Substitutions in a nanobody against a BolA family regulator

The target is a BolA family transcriptional regulator from a Legionellales bacterium: MIDPRITALKDKLNSAFKPSFLDIIDDSHLHVGHAGAEDNKLHITIRIKAKALDNLKRIQQHKMIYSSMSKEIESHFHAISITIL

The starting nanobody, numbered sequentially along its chain: DVQLVESGGGLVQPGGSLRLSCAASGRTISDDAVGWFRQAPGKAREFVVAILFEVRQNDAVSLEGRFTISRDNAKNTVYLQINSLRPEDTAVYYCASGEILDLSLLRRQGSYDYWGQGTLVTVSS

Predicted structure:
């Protein structure tokens, strides 16, 4: 069962980066009891490989990814870890 | 030689507003995460709000829209707008910055490398 918010994020990243590899792992079950009350937000790991991210410094890679989905992150995600392949 | 200097604190009446500033020198903070923390008398320091690039993160107390973080990269400065102030908002407010790339680490004090000395906000009861 895939959370619709993860499906929507995956669609957005596919559109923005046209990645050769994209996987989004729902880690929410590992983070039960986090601070941040009303916690219906998700904890995820994004694993991505895309030419637009090649040969950039790590901070620039993260900046591009966060900028492409900033509103979605603010609305739906409590924690995001990013692995760039 | 990195300094964060908070300003804008003071005495306000309930329902009032303040804008706190965090001016950085010795380091450009435009790509840093910047967080605001506060410590009420006799209490532990607690997370208020942070910004990482364009993404903002709040704790439950700021979900009422009373705390808004913003940054002005041209001035190497971050702001905290506090509206509808309540007596329980009385605290020393601290600015912190660091190279944080994981959103989950924004709420953790230990994630930040640089801290200001704080600015006192007092809301009369």
């Amino acid at each position: 069962m895939i959370d619709p918010r993860i499906t929507a994020l995956k669609d957005k990243l596919n559109s923005a980066f046209k990645p050769s590899f994209l996987d989004i792992i729902d880690d929410s079950h590992l983070h039960v009891g986090h601070a941040g009350a009303e916690d219906n937000k998700l904890h995820i790991t994004i694993r991505i490989k895309a030419k637009a991210l090649d040969n950039l410094k790590r901070i620039q890679q993260h900046k591009m990814i966060y900028s492409s989905m900033s509103k979605e992150i603010e609305s739906h995600f409590h924690a995001i870890s990013i692995t760039i392949l | 030689d990195v300094q964060l200097v908070e300003s804008g604190g003071g005495l306000v009446q309930p329902g009032g507003s303040l804008r706190l500033s965090c001016a950085a020198s010795g380091r450009t903070i435009s790509d840093d995460a910047v967080g605001w923390f506060r410590q009420a008398p006799g209490k532990a320091r607690e997370f208020v709000v942070a910004i990482l690039f364009e993404v903002r993160q709040n704790d439950a107390v700021s979900l009422e829209g009373r705390f808004t973080i913003s940054r002005d990269n041209a001035k190497n400065t971050v702001y905290l707008q506090i509206n509808s102030l309540r007596p329980e908002d009385t605290a020393v407010y601290y600015c912190a910055s660091g190279e944080i790339l994981d959103l989950s680490l924004l709420r953790r004090q230990g994630s930040y490398d640089y801290w200001g000395q704080g600015t006192l906000v007092t809301v009369s009861s």

All structures and binding outcomes here are computational estimates, and none has been measured.

What happens when the nanobody's phenylalanine 53 goes to leucine and leucine 103 to lysine? The pair is predicted to be strongly deleterious. Phe53, in CDR2, lay against the target's helical Ile59, His62, Lys63 and Tyr66, while Leu103, in CDR3, touched its Ala79. The mutant cannot be placed reliably, and this result alone cannot apportion the blame.

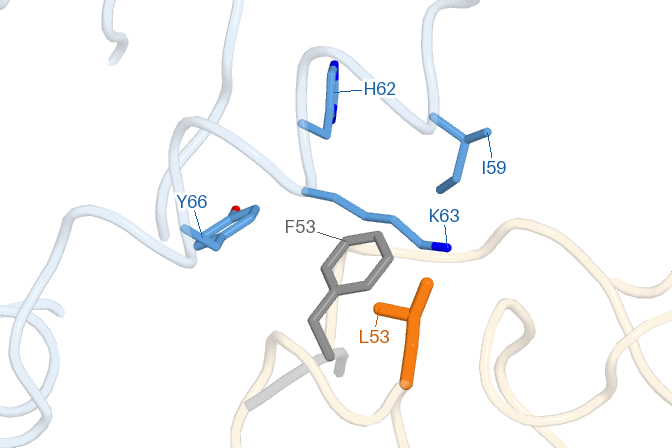
Phenylalanine 53 to leucine beside target Ile59, His62, Lys63 and Tyr66, with the old side chain gray, the new one orange and target residues blue. Throughout, dashed lines are the polar contacts of just the one model drawn; the text goes by what most predictions agree on, which may be fewer bonds.

What about arginine 107 to valine, in CDR3? The substitution is predicted to be neutral. Arg107 touched and hydrogen-bonded to His78 in a target loop, whereas valine makes no lasting contact, so that interaction appears dispensable.

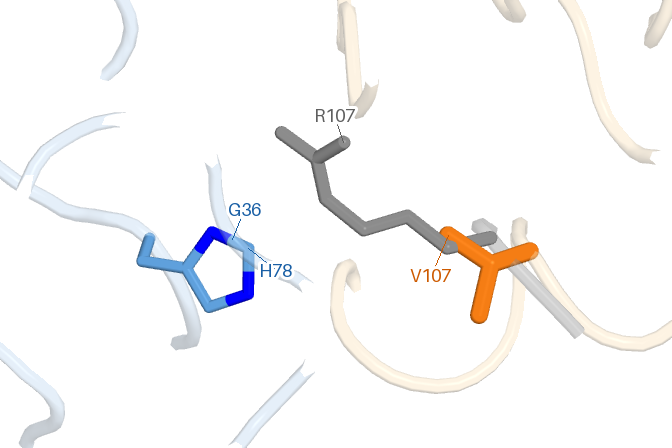
Arginine 107 to valine, with target Gly36 and His78.

How does serine 104 to aspartate fare in CDR3? Predicted binding is about unchanged, so the starting design remains the running best. Aspartate rests against the target's Ala79, which serine only grazed, but the nanobody's Asp102 loses its hydrogen bond to target Ser81. The gain and loss may cancel.

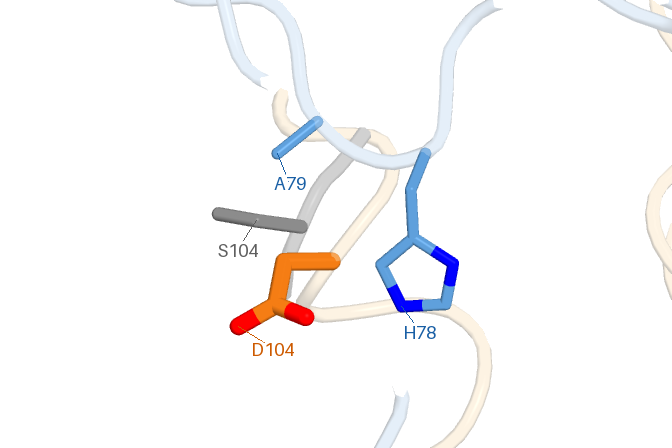
Serine 104 to aspartate near target His78 and Ala79.

Does aspartate 102 to asparagine matter? This CDR3 mutant is predicted to bind about as well. Aspartate hydrogen-bonded to Ser81 on a target strand; the uncharged amide touches Ser81 and bonds to the backbone of neighboring Ile82 instead. A negative charge seems unnecessary here.

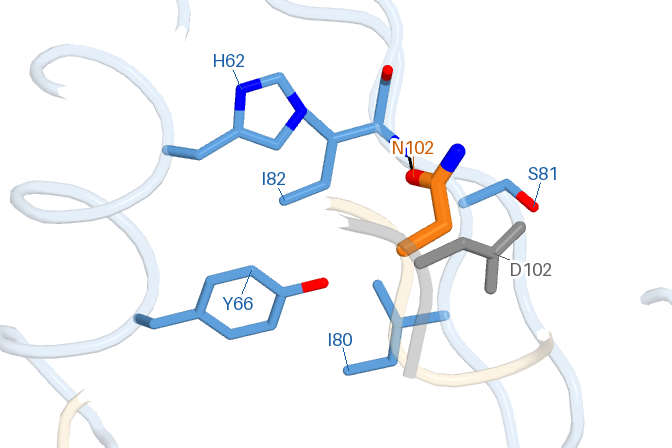
Aspartate 102 to asparagine, with target Ile80, Ser81 and Ile82.

What does phenylalanine 53 to leucine do by itself? It is predicted to destabilize the complex severely, leaving no dependable binding mode. Leucine is hydrophobic too, but probably cannot span the target's Ile59, His62, Lys63 and Tyr66 as the flat ring does. This substitution could account for the earlier pair's result, so the effect of Lys103 remains unknown.

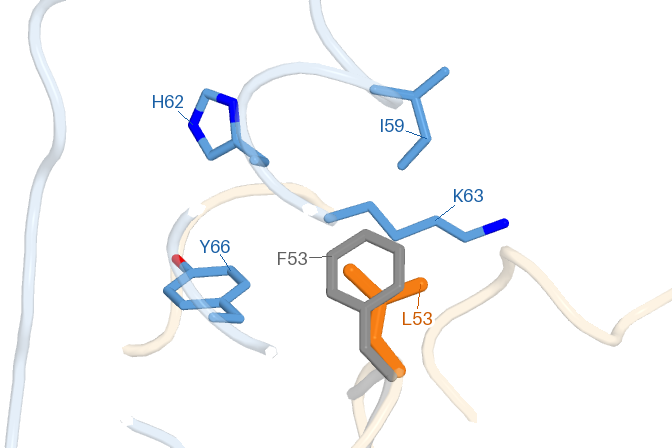
Phenylalanine 53 to leucine alone, with target Ile59, His62, Lys63 and Tyr66.

And arginine 56 to lysine with glutamine 57 to leucine, both in CDR2? Together they are predicted to be neutral. Position 56 keeps its backbone hydrogen bond to target Glu74 but loses the salt bridge, and position 57 stays at the margin near target His78. Perhaps in compensation, the nanobody's Leu103 reaches target Ile73 and its Arg107 bonds to the His78 backbone.

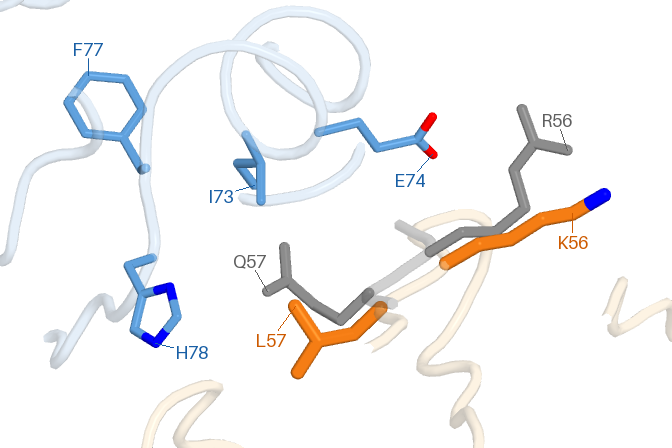
Arginine 56 to lysine and glutamine 57 to leucine, with target Ile73, Glu74, Phe77 and His78.

What of arginine 56 to lysine alone? Little change in binding is predicted. Lysine lies against target Glu74 and retains the backbone hydrogen bond, suggesting that the lost salt bridge is expendable. Elsewhere, the nanobody's Val61 meets target Asp39, and the Leu103 backbone bonds to target Tyr66.

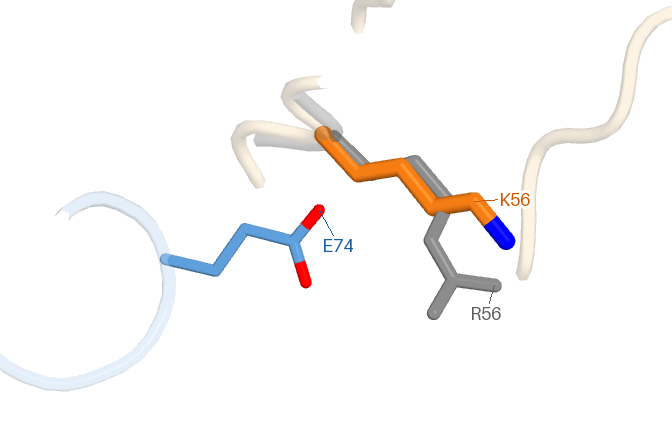
Arginine 56 to lysine beside target Glu74.

How does the complex respond to phenylalanine 53 to aspartate? The mutant is predicted to bind far more weakly, with no trustworthy placement. Although target Lys63 could offer a countercharge, a short carboxylate cannot cover Ile59 and Tyr66. As with leucine, loss of the broad ring is the likely cause.

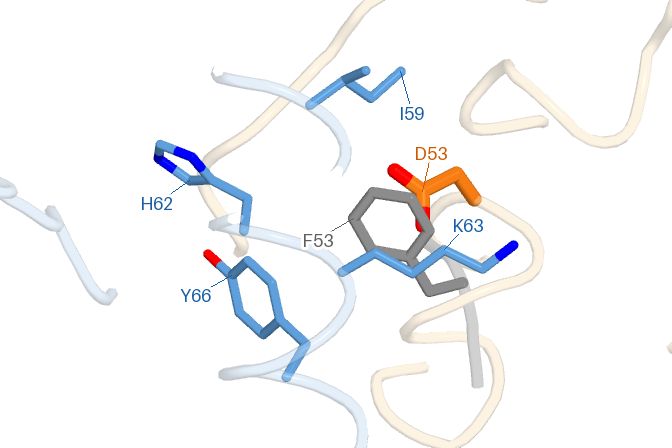
Phenylalanine 53 to aspartate, laid onto the running best's pose by target Ile59, His62, Lys63 and Tyr66.

Where does arginine 107 to lysine lead? The predicted effect is neutral. Lysine preserves the charge but, like valine, has no persistent hold on target His78. Neither charge nor contact at this position seems to count for much.

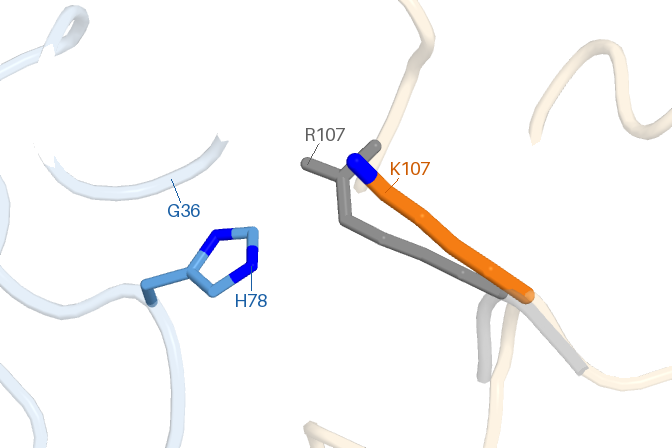
Arginine 107 to lysine, with target Gly36 and His78.

What comes of glutamate 54 to threonine with leucine 101 to tyrosine? The pair is predicted to be beneficial, and this mutant becomes the running best. In CDR2, Glu54 leaned on target Ser67, whereas Thr54 hydrogen-bonds to Ser70. In CDR3, Tyr101 keeps leucine's contacts with target Arg58, Ile59 and His62 and its backbone bond to Tyr66, to which the Leu103 backbone now also bonds. A short hydroxyl side chain may suit Ser70, and a ring may cover the helix better, but neither substitution is tested alone.

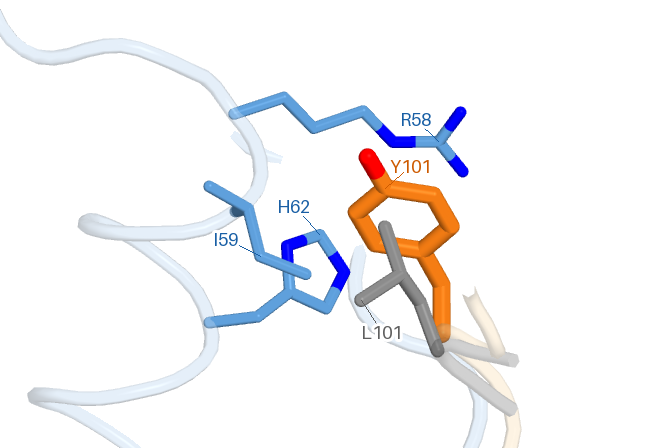
Leucine 101 to tyrosine among target Arg58, Ile59 and His62.

With Thr54 and Tyr101 in place, what does aspartate 102 to glutamine do? It is predicted to be neutral and is not kept. Glutamine still touches target Ser81 but, like asparagine, hydrogen-bonds to the Ile82 backbone instead. Meanwhile the nanobody's Asp31 loses a hydrogen bond to target Gln60.

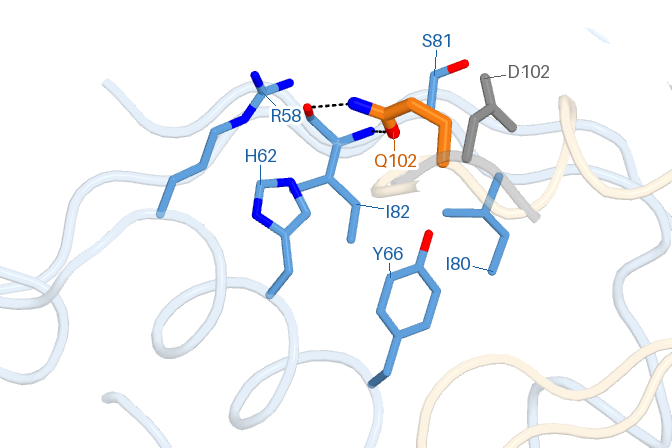
Aspartate 102 to glutamine near target Tyr66, Ser81 and Ile82.

What follows from aspartate 31 to tyrosine, in CDR1? Severe destabilization is predicted, and the mutant finds no convincing position on the target. Asp31 formed a salt bridge with target Lys63 and a hydrogen bond with Gln60. Tyrosine removes the charge and adds bulk where there may be little room.

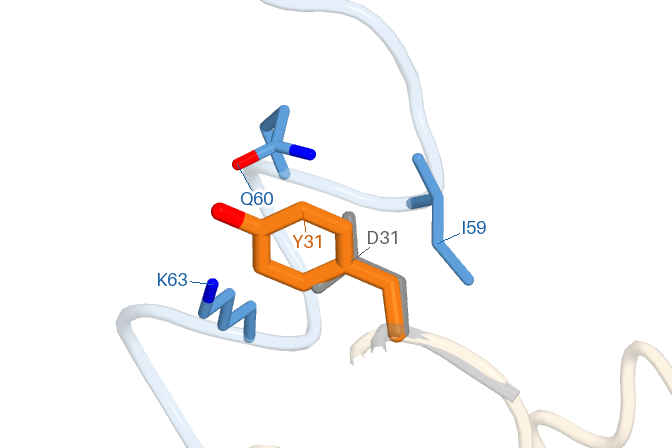
Aspartate 31 to tyrosine, laid onto the running best's pose by target Ile59, Gln60 and Lys63.

How about leucine 52 to phenylalanine, in CDR2? The mutant is predicted to bind more weakly. Both side chains sit against target Tyr66, but the hydrogen bond from the nanobody's Leu103 backbone to that tyrosine disappears. The larger ring may disturb the fit around it.

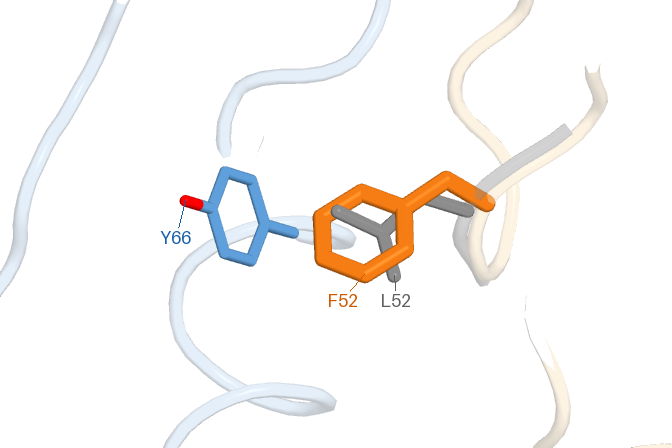
Leucine 52 to phenylalanine beside target Tyr66.

What is the effect of valine 55 to alanine with tyrosine 101 to tryptophan? The combination is predicted to be highly deleterious, and no reliable complex emerges. Val55, in CDR2, nestled among the target's Tyr66, Ser70 and Ile73, while Tyr101 covered its Arg58, Ile59 and His62. Alanine might leave a gap or tryptophan might crowd the helix; the two effects cannot be separated.

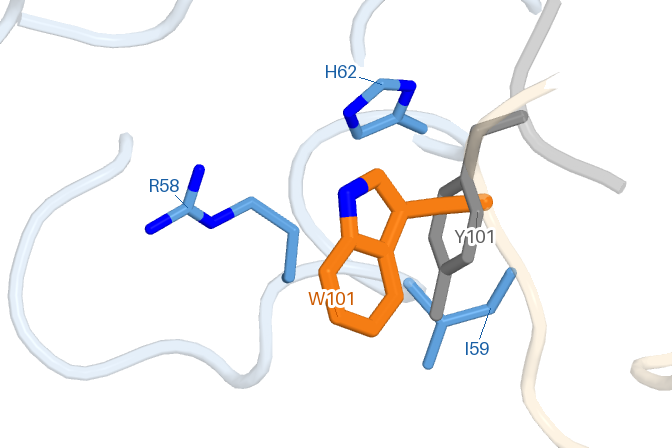
Tyrosine 101 to tryptophan, with target Arg58, Ile59 and His62.

What does serine 104 to aspartate do alongside Thr54 and Tyr101? Here it is predicted to stabilize the complex, and it joins the running best. Both serine and aspartate touch target Ala79, so the contacts do not explain the gain. Its earlier neutral result suggests that the surrounding sequence matters.

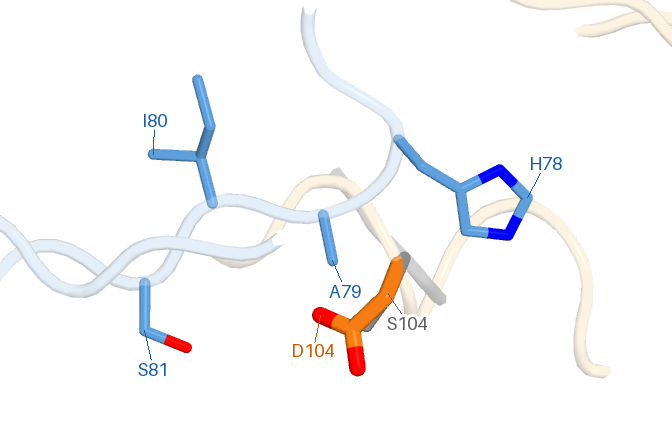
Serine 104 to aspartate near target His78, Ala79, Ile80 and Ser81.

And glutamine 57 to proline? Much weaker binding is predicted, with the nanobody's placement left uncertain. Gln57 only brushed the target's Ile73, Glu74, Phe77 and His78, and leucine was tolerated here alongside Lys56. Proline restricts the backbone and lacks an amide hydrogen, so it probably distorts CDR2.

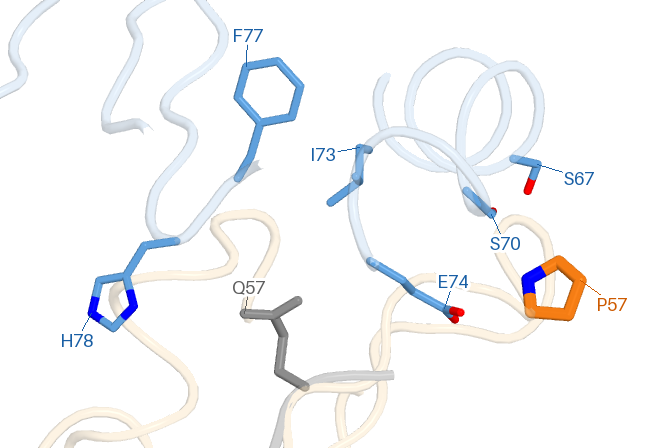
Glutamine 57 to proline, laid onto the running best's pose by target Ile73, Glu74, Phe77 and His78.

How do aspartate 31 to glutamate and leucine 52 to lysine fare together? They are predicted to destabilize the complex greatly, yielding no credible arrangement. Glutamate keeps the charge but may be too long for Asp31's bonds to target Gln60 and Lys63. Lysine puts a charge where leucine made a hydrophobic contact with target Tyr66. Either could be responsible.

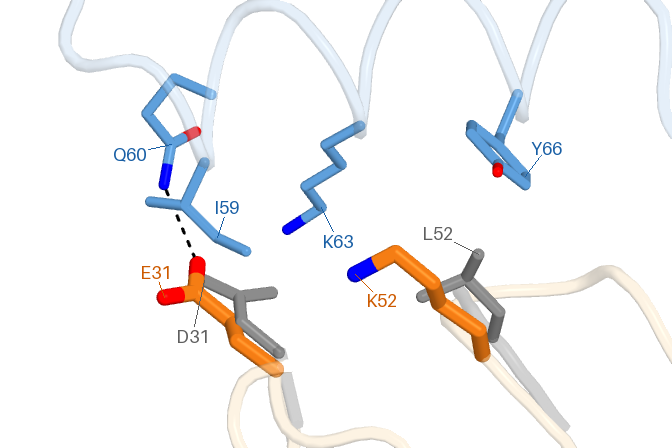
Aspartate 31 to glutamate and leucine 52 to lysine, with target Ile59, Gln60, Lys63 and Tyr66.

What does aspartate 102 to glutamine do now that Asp104 is present? The mutant is predicted to bind more tightly and becomes the running best. Position 102 touches target Ser81 before and after, while the nanobody's Leu103 gains contact with target His78. Since this substitution was neutral with Ser104, removing one of two nearby negative charges may help CDR3 settle.

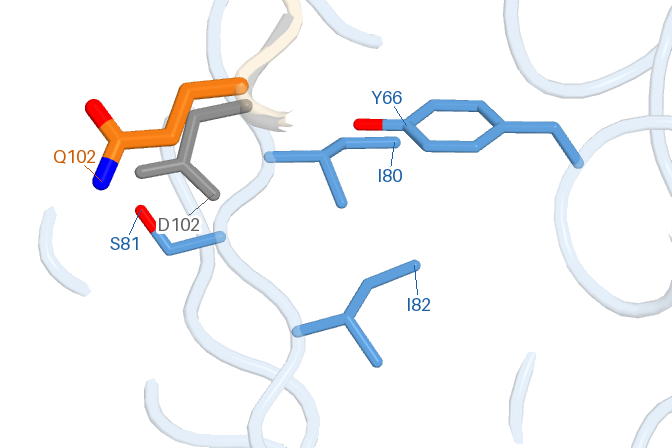
Aspartate 102 to glutamine, with target Tyr66, Ile80, Ser81 and Ile82.

The best design overall carries Thr54, Tyr101, Gln102 and Asp104, and is predicted to bind far more tightly than the start, with a confidently modelled interface: DVQLVESGGGLVQPGGSLRLSCAASGRTISDDAVGWFRQAPGKAREFVVAILFTVRQNDAVSLEGRFTISRDNAKNTVYLQINSLRPEDTAVYYCASGEIYQLDLLRRQGSYDYWGQGTLVTVSS

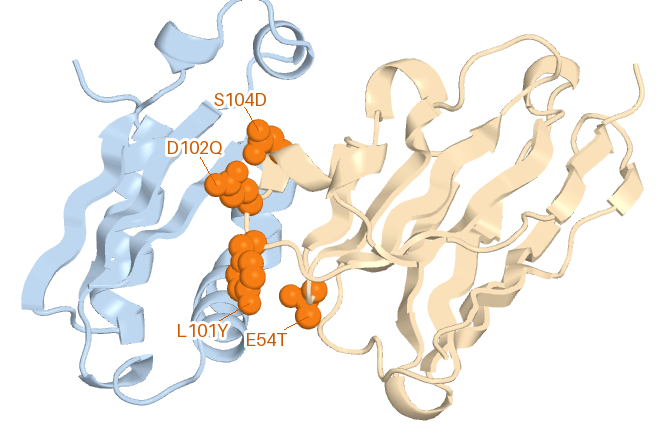
The whole final complex, with the target pale blue, the nanobody pale orange and side chains that differ from the start as orange spheres.

What, then, does this target want from a binder? The predictions favor close coverage of its helical face around Ile59, His62, Lys63 and Tyr66. On the nanobody, that means an aromatic phenylalanine at 53, a modestly sized hydrophobic leucine at 52 and an aspartate at 31 to pair with Lys63. The best design also retains Val55 near target Tyr66 and Ile73, and has a hydroxyl at 54 for Ser70 and a tyrosine at 101, though none of these is tested alone.

Along the target's strand from Ala79 to Ser81, the predictions favor uncharged Gln102 together with Asp104. Between them, Leu103 lies against target Tyr66, Ile73 and His78 to Ile80, with backbone hydrogen bonds to Tyr66 and Ile80. The nanobody's Arg56 salt bridge and Arg107 contact appear optional. The predictions argue against leucine or aspartate at 53, bulky rings at 31 or 52, proline at 57, and the pairings of Ala55 with Trp101 and Glu31 with Lys52.